Student: The target is the DUF4936 domain-containing protein from Betaproteobacteria, with this sequence: MQTLFVYYKLPVTEHDKWRPQVEAFQNELRQKWSGLSTSLMQRPEATPEGIETWMEIYSHEKGVTQEIMDSIAALAIAHGLPPKRMAEFFIPLR
The starting binder is a nanobody, numbered straight along its chain: QVQLVESGGGSVQAGGSLRLSCAASGSTLNSYIVGWFRQAPGKEREGVAALIPRDREAYYANSVKGRFTVSLDNAKNTVYLQMNSLKPEDTALYYCAAFRIKRGGTTPLGYDEYWGQGTQVTVSA

Modelled complex:
């Protein structure tokens, strides 16, 4: 079952701007996709340059399908989320 | 690689309509997510609409919901943005972009991003 990790960097000064927007975005995804679990995490510390790293985590008991991944990407655009988003897939250790 | 060319921009009075086109070549849009973005002078670029060509599901920013519609012509490999009930605040350079999650080995994956050059939309009061 694929788990999707989406991460990006933001200035610490923009933390309070982006947090509610990402939370609203993830809430809309959970409403659209029954059984989708979402988390929003960050690295413990910003860099000396004042840059945070945020991690969005998506899981579903049937795995994060292509349809869910497409929905995440398209809805992120409509919500105006930060554009430089990295994505990685992990599976349970075999 | 996909190449994108926007067209259909122009000047219109408030309340008017325009249809923008985003013609793609080099690859089918069915393997991408297509987004429409706009940038007014002195402002950050913002997403206005997105389309998933494979299932034709579309999403809209709150500022354009009910006024803008995205559609796909698969035969022409072209995405359209129909803009109705235009307002002066819709004045911006509009561009389309195509995104695809990279498939990878051991390195972090991101989105491949391909951008058009933009088309100007000007809405006068």
């Amino acid at each position: 079952m694929q788990t999707l990790f989406v991460y990006y960097k933001l200035p610490v000064t923009e933390h309070d701007k982006w947090r509610p927007q990402v939370e609203a975005f993830q809430n809309e995804l959970r409403q659209k996709w029954s059984g989708l679990s979402t988390s929003l995490m960050q690295r413990p510390e910003a860099t000396p340059e004042g840059i945070e790293t945020w991690m969005e985590i998506y899981s579903h008991e049937k795995g994060v399908t292509q349809e869910i991944m497409d929905s995440i990407a398209a809805l992120a655009i409509a919500h105006g989320l930060p554009p430089k988003r990295m994505a990685e897939f992990f599976i349970p250790l075999r | 690689q996909v190449q994108l060319v926007e067209s259909g921009g122009g000047s219109v009075q408030a309340g008017g309509s325009l249809r923008l086109s985003c013609a793609a070549s080099g690859s089918t849009l069915n393997s991408y997510i297509v987004g429409w973005f706009r940038q007014a002078p002195g402002k950050e670029r913002e997403g206005v609409a997105a389309l998933i060509p494979r299932d034709r599901e579309a999403y809209y920013a709150n500022s354009v919901k009910g006024r803008f519609t995205v559609s796909l012509d698969n035969a022409k490999n072209t995405v359209y943005l129909q803009m109705n009930s235009l307002k002066p605040e819709d004045t911006a350079l509009y561009y389309c972009a195509a995104f695809r999650i990279k498939r990878g080995g051991t390195t972090p994956l991101g989105y491949d991003e391909y951008w058009g050059q933009g088309t100007q939309v000007t809405v006068s009061a």
The structures here, and every binding effect described, are computational predictions rather than measurements.

Student: The first mutant is A50L, in CDR2. If A50L were adopted, would it be worth keeping for binding purposes?

Tutor: No, predicted binding declines sharply with it, so the working design keeps A50. That alanine packs on the target's A74 and I77, two helix residues. L50 still packs on I77 and picks up A78, but loses A74, while I33 next door trades D70 for A73. The likely problem is size: a small side chain fits against this helix, and leucine crowds it.

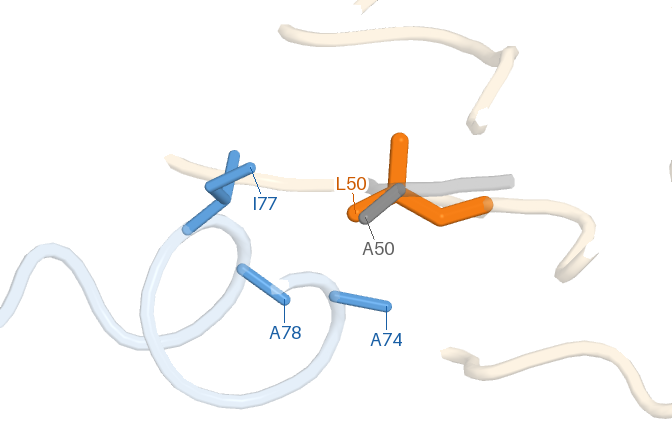
Close-up of A50L, with the old side chain in gray, the new one in orange and target residues A74, I77 and A78 in blue. Here and below, any dashes link polar atoms that lie close in one sampled model; the text follows the consensus of the predictions, so the two can differ.

Student: The next mutant carries four swaps: G35F in CDR1, A50V and I52N in CDR2, and P108A in CDR3. Is this variant going to bind the target worse?

Tutor: Yes, much worse by prediction, and none of the four is kept. The model can't place this binder reliably, so there are no new contacts to read. In the working design, A50 packs on A74 and I77, I52 on D70 and A74, and P108 on E88, while G35 only grazes I77. I52N may hurt by putting a polar group where an oily one meets A74, but the four swaps can't be separated.

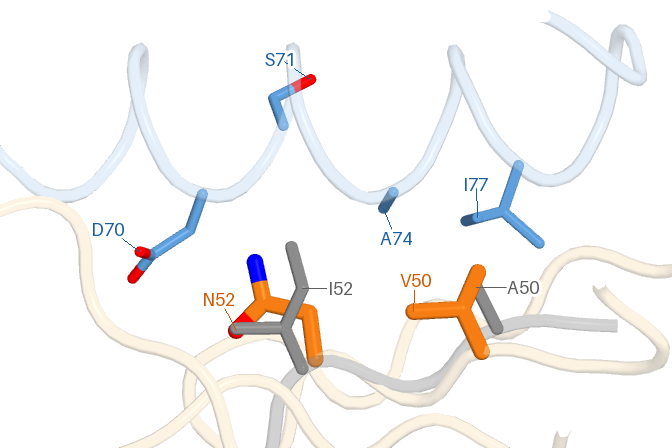
Close-up of A50V and I52N, with target residues D70, S71, A74 and I77.

Student: Back to position 50 by itself, with A50I. Keep or toss, binding-wise?

Tutor: Toss; modelled binding worsens by a wide margin, and A50 stays. The contacts alone wouldn't tell you so: I50 holds on to A74 and I77 and adds A78, and both I33 and I101 gain packing on A73. One unfavorable change is that the binder's D55 now lies near the target's E67, two negative charges together. Still, bulk at position 50 is the simplest inference, since more contact here doesn't mean a better fit.

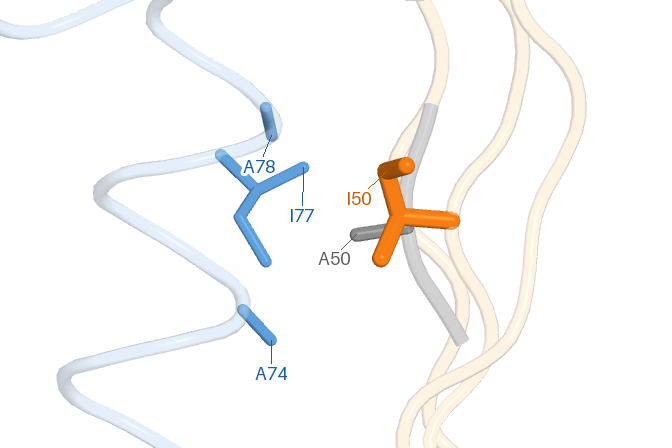
Close-up of A50I, with target residues A74, I77 and A78.

Student: Now a mutant with I52Y and Y59F in CDR2, plus R103I and G110R in CDR3. Is the set tolerated without loss of affinity?

Tutor: No, a large loss of affinity is predicted, and the working design is unchanged. Again the model settles on no trustworthy pose. What was at stake is I52's packing on D70 and A74 and Y59's on A74 and L75; R103 and G110 make only light contact, G110 near R85, M86 and A87. G110R would bring a positive charge close to the target's own R85, which may be part of the trouble, though nothing here isolates it.

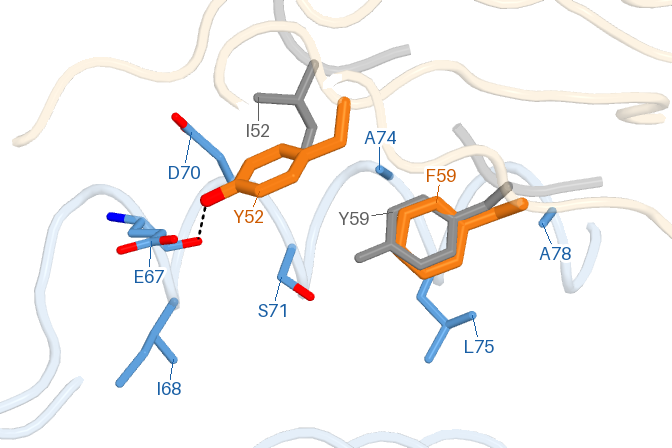
Close-up of I52Y and Y59F, with target residues E67, I68, D70, S71, A74, L75 and A78.

Student: Next is I33V, a single swap in CDR1. How does it alter the interaction between the binder and the target?

Tutor: The interaction is enhanced, according to the prediction, and V33 joins the working design. I33 packs on D70 and A74; V33 keeps both and adds A73. Elsewhere, Y59 gains an H-bond to K32, and the backbone of I101 gains one to Q66. A less welcome change is that the binder's E44 ends up near the target's E14. Perhaps the slimmer valine lets the binder settle more closely on the helix.

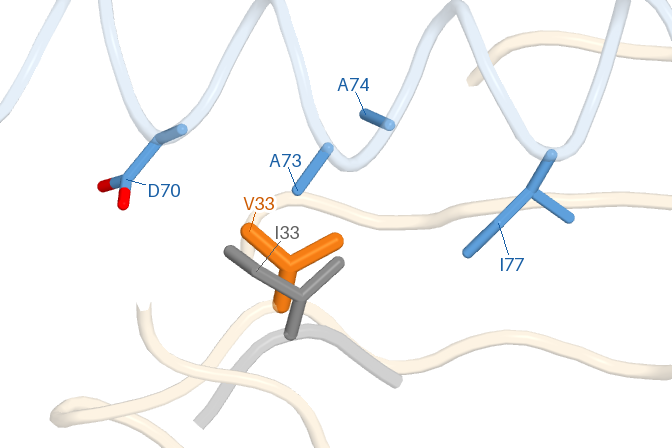
Close-up of I33V, with target residues D70, A73, A74 and I77.

Student: With V33 in place, take P108K in CDR3. If P108K were adopted, would it be worth keeping for binding purposes?

Tutor: Not especially; computed binding barely changes, and P108 stays. In this version of the working design P108 just brushes M86. K108 packs on M86 properly, and R103 gains packing on M69. My inference is that M86, being uncharged, gives lysine's positive charge nothing to pair with.

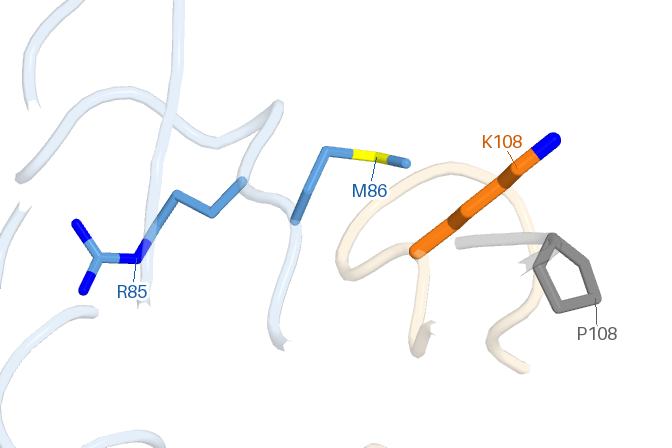
Close-up of P108K, with the old binder laid onto the new pose and target residues R85 and M86.

Student: Then Y59H, in CDR2. Is the Y59H variant going to bind the target worse?

Tutor: No, about equally, as far as the model can tell, and the working design keeps Y59. The tyrosine has an H-bond to K32 and packs on A74 and L75. H59 retains only the L75 packing. So those lost contacts seem to contribute little, perhaps because another aromatic ring can still cover L75.

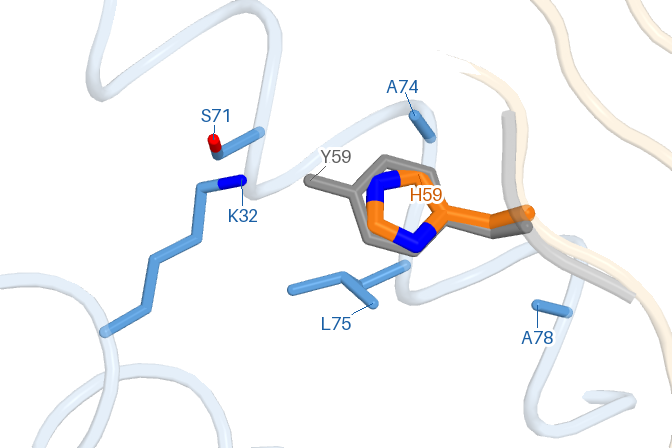
Close-up of Y59H, with target residues K32, S71, A74, L75 and A78.

Student: The next mutant combines D55S in CDR2 with T107G, L109V and G110N in CDR3. Keep or toss, binding-wise?

Tutor: Keep; binding is predicted to improve, and all four swaps enter the working design. L109 had only loose contact with K84 through A87, whereas V109 forms a backbone-to-backbone H-bond with A87, on a target strand. N110 packs on M86, where G110 merely grazed A87, and F99 gains packing on P83. Position 55 has no steady contact before or after, G107 only skims E88, and I101's backbone H-bond to Q66 is lost. The new strand pairing is a plausible source of the gain, but the credit belongs to the group.

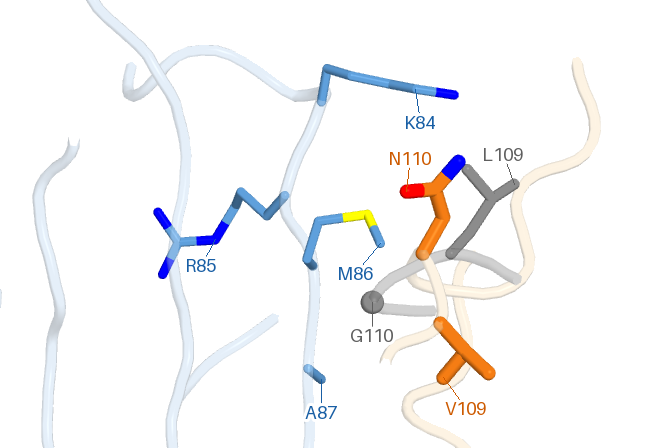
Close-up of L109V and G110N, with target residues K84, R85, M86 and A87.

Student: On that new background, R103Q in CDR3. Is it tolerated without loss of affinity?

Tutor: Yes, tolerated, with affinity expected to be about unchanged, so R103 remains. The arginine's side chain makes H-bonds to Q2 and to the backbone of V64, and it packs on M69. Q103 gives up Q2, keeps V64 and M69, and adds packing on T65. That suggests a neutral polar side chain serves here, and that the positive charge isn't essential.

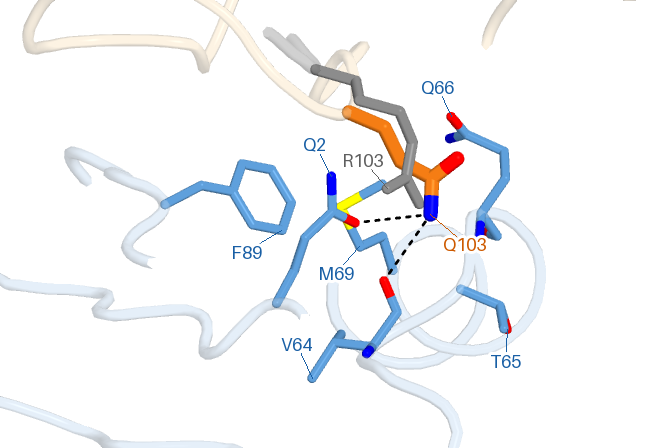
Close-up of R103Q, with target residues Q2, V64, T65, Q66, M69 and F89.

Student: Four swaps again: G35S, I52V, I101F and V109L. How do they alter the interaction between the binder and the target?

Tutor: The interaction is diminished in the prediction, and none of them is carried forward. V52 keeps D70 but loses A74, V33 loses A73, and Y59 trades its H-bond to K32 for one to S71. Yet there are gains too: S35 packs on I77, F101 packs on A87, and L109 keeps the backbone pairing with A87 while packing on A87 and F89. The contacts don't single out a cause.

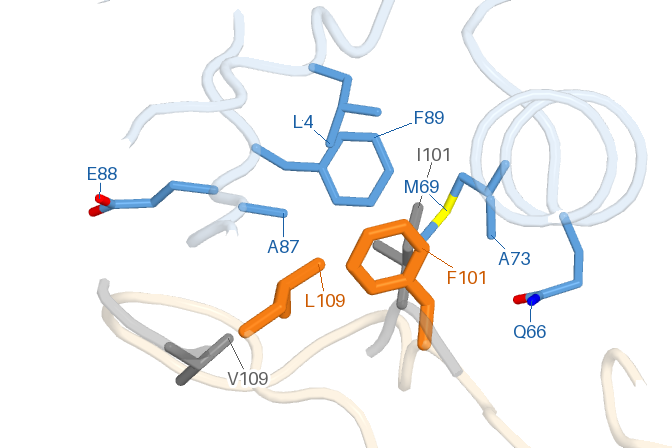
Close-up of I101F and V109L, with target residues L4, Q66, M69, A73, A87, E88 and F89.

Student: Another set: V33D in CDR1, with F99Y, P108I and Y111G in CDR3. If the set were adopted, would it be worth keeping for binding purposes?

Tutor: No, modelled binding declines with it, and the working design stands. V33 packs on D70, A73 and A74; D33 keeps only D70, and brings a negative charge up to that negative residue. Repulsion there is a reasonable suspect. But G111 also loses Y111's contacts with R85 and A87, I108 loses P108's packing on E88, and Y99 swaps P83 for A73. R100's new salt bridge with D70 doesn't make up for it all.

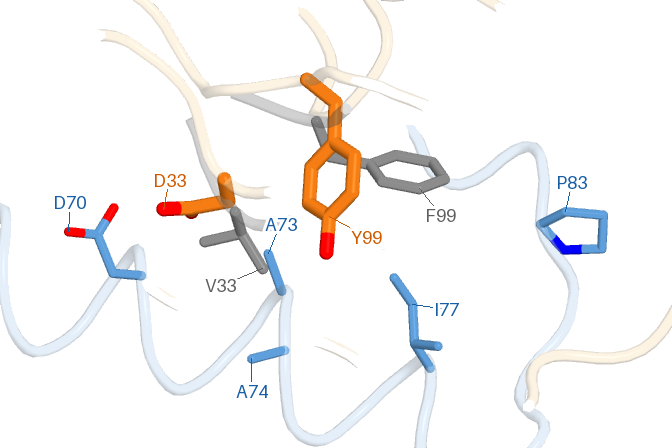
Close-up of V33D and F99Y, with target residues D70, A73, A74, I77 and P83.

Student: Now V33I, I52V, Y59F and G107Q together. Is this variant going to bind the target worse?

Tutor: Yes, far worse by prediction, so all four are dropped. I33 exchanges A73 for I77, V52 loses A74, and Q107 finds no steady contact. F59 loses the H-bond to K32, though it still packs on K32, A74 and L75 and reaches S71. F99 also comes away from P83. Returning the bulkier isoleucine to position 33 may contribute, but the set doesn't prove it.

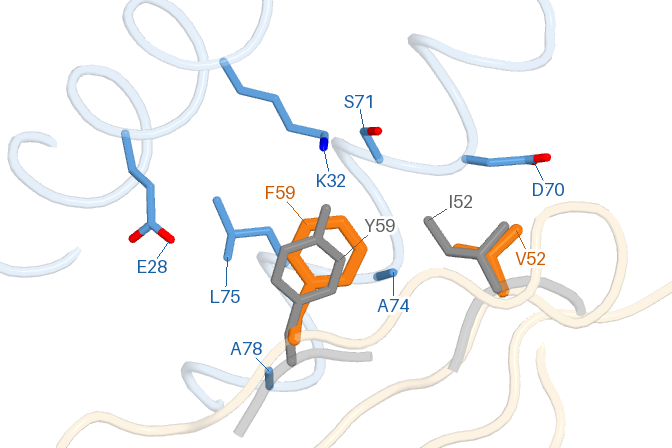
Close-up of Y59F and I52V, with target residues E28, K32, D70, S71, A74, L75 and A78.

Student: Take Y59F alone, then. Keep or toss, binding-wise?

Tutor: Either. Binding is unaffected, in the model at least, and Y59 stays by default. F59 loses the H-bond to K32 but keeps the packing on A74 and L75, and I101 gains F89. The ring appears to matter more than the hydroxyl. It also makes Y59F an unlikely sole culprit in the previous mutant.

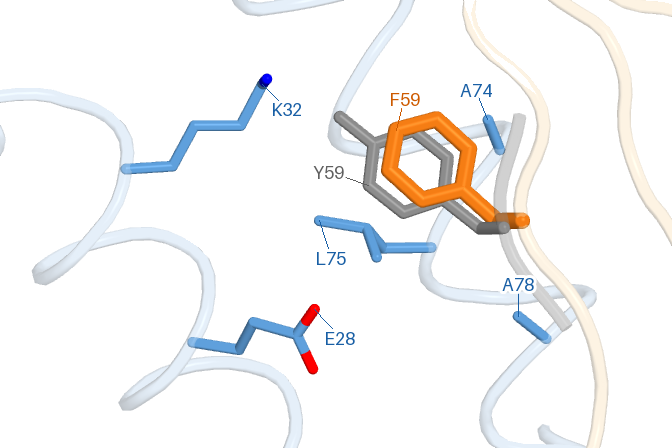
Close-up of Y59F, with target residues E28, K32, A74, L75 and A78.

Student: Position 108 again, this time P108L. Is it tolerated without loss of affinity?

Tutor: Yes, tolerated, with predicted affinity about the same; P108 is retained. In the current working design P108 packs on E88, and so does L108. Around it, G107 gains backbone pairing with F89 and I101's backbone bonds to Q66, while Y111 loses its packing on R85. An oily leucine has no charge to offer E88, which may be why little is gained.

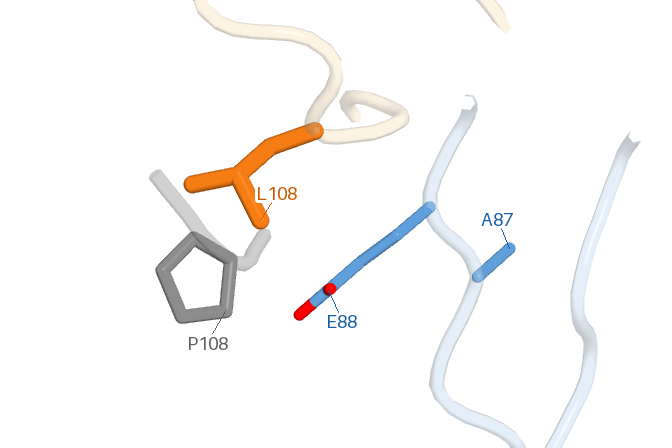
Close-up of P108L, with the old binder laid onto the new pose and target residues A87 and E88.

Student: Next, G35W, Y59E, R103W and Y111F in one mutant. How do they alter the interaction between the binder and the target?

Tutor: The interaction is badly diminished, the model predicts, and the working design is untouched. W35 packs on A73 and I77, where G35 only grazed I77, and F99 shifts from I77 and P83 to A73. A bulky tryptophan pushing into F99's place would fit that. E59 loses the H-bond to K32, and W103 loses those to Q2 and V64. F111 keeps its place by R85 and A87, so it looks less suspect, but no swap is tested alone.

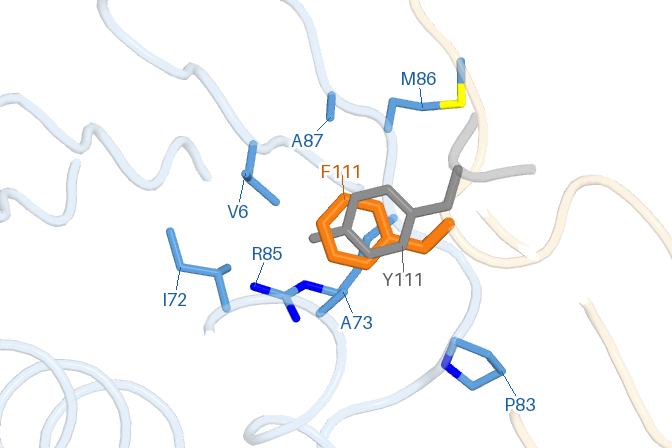
Close-up of Y111F, with target residues V6, I72, A73, P83, R85, M86 and A87.

Student: P108K returns, now on the background with G107, V109 and N110. If it were adopted, would it be worth keeping for binding purposes?

Tutor: Yes, computed binding improves with it, and K108 joins the working design. Earlier, this lysine lay against M86; now it packs on E88, as P108 did. Its positive charge suits that negative residue, which is the likely advantage over proline or leucine, though the model shows packing and no formal salt bridge. I101 regains its backbone H-bond to Q66 and packs on A73, while V33 loses A73.

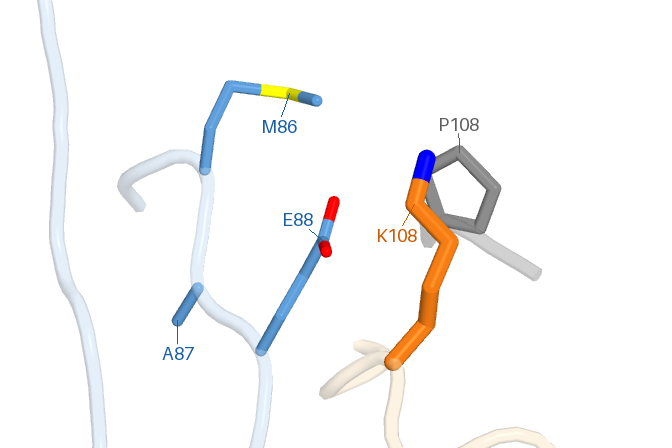
Close-up of P108K, with the old binder laid onto the new pose and target residues M86, A87 and E88.

Student: Now V33L, G35D, R54T and R103T. Is this variant going to bind the target worse?

Tutor: Yes, far worse by prediction, and nothing is kept. L33 packs on A73 in place of D70 and A74. D35 sits against I77, an awkward spot for a charge, and that may be costly. T54 loses R54's salt bridge with D70, T103 loses the H-bond to Q2, and I101's backbone H-bond to Q66 goes as well. With so much changing, the blame stays shared.

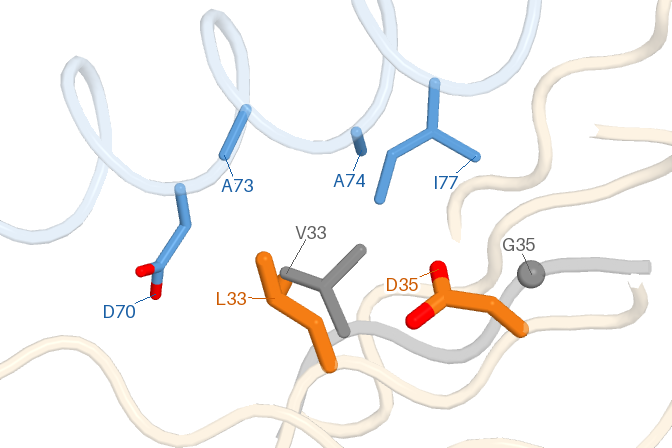
Close-up of V33L and G35D, with target residues D70, A73, A74 and I77.

Student: Then I52V, P53V and R54A in CDR2, with Y111T in CDR3. Keep or toss, binding-wise?

Tutor: Either. Binding is expected to be about the same, so the working design doesn't change. That is surprising from the contacts: V52 loses A74, A54 loses the salt bridge with D70, and T111 loses packing on K84. E113's salt bridge with K84 and F99's packing on P83 go too, while position 53 touches nothing steadily either way. Y59 gains an H-bond to S71. Perhaps the charged contacts are worth little at a surface open to water.

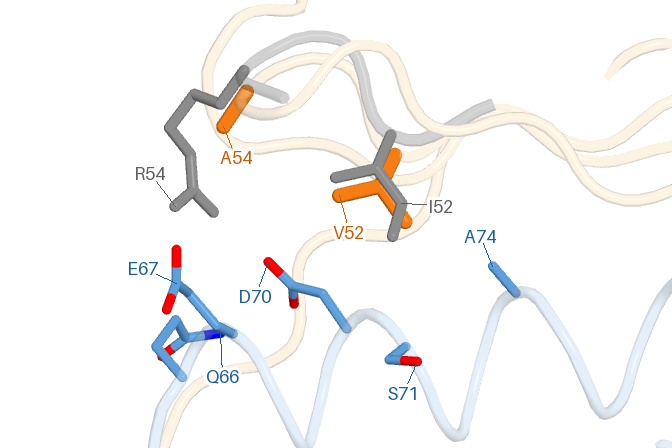
Close-up of I52V and R54A, with target residues Q66, E67, D70, S71 and A74.

Student: Last, Y111V by itself. Is it tolerated without loss of affinity?

Tutor: Yes, tolerated, with modelled affinity unchanged, and Y111 stays. V111 loses the packing on K84, and with it go E113's salt bridge to K84 and F99's packing on P83. These contacts seem to add little to the predicted binding.

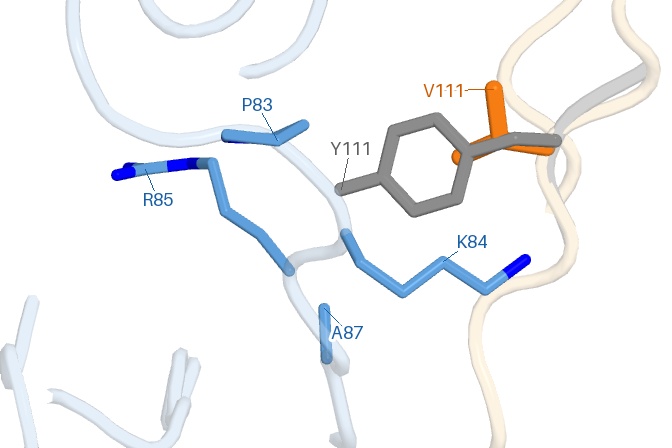
Close-up of Y111V, with target residues P83, K84, R85 and A87.

Student: So where does the working design end up?

Tutor: It carries I33V, D55S, T107G, P108K, L109V and G110N, and is predicted to bind far better than the start. Its sequence is: QVQLVESGGGSVQAGGSLRLSCAASGSTLNSYVVGWFRQAPGKEREGVAALIPRSREAYYANSVKGRFTVSLDNAKNTVYLQMNSLKPEDTALYYCAAFRIKRGGTGKVNYDEYWGQGTQVTVSA

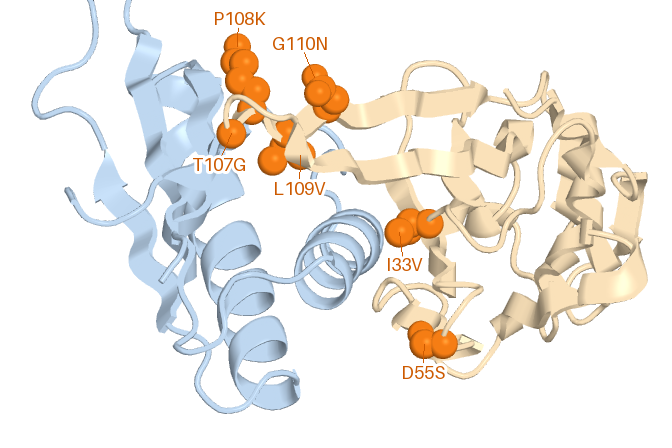
The whole final complex, with the target in pale blue, the binder in pale orange and the side chains that differ from the start as orange spheres.

Student: What does this target want from a binder?

Tutor: The predictions favor a close, mostly oily fit on the helix around D70, A74 and I77. Position 50 should stay alanine: leucine and isoleucine each fail alone. Position 33 favors valine over isoleucine; leucine and aspartate appear only in losing sets. At 52, keep an oily side chain; valine passes in one set, though two others with it lose. At 59, an aromatic ring over L75 is enough, since phenylalanine and histidine match tyrosine.

In CDR3, the predictions favor backbone pairing with the strand at A87, which arrived with V109 and its companion swaps, and a lysine at 108 once the loop places it by E88. Position 103 accepts arginine or glutamine.

Avoid bulk at 50, and be wary of negative charge near D70. Leave G35 alone too: every set that changes it loses, though it is never tested by itself. The salt bridges to D70 and K84 look optional, so they are poor places to spend effort.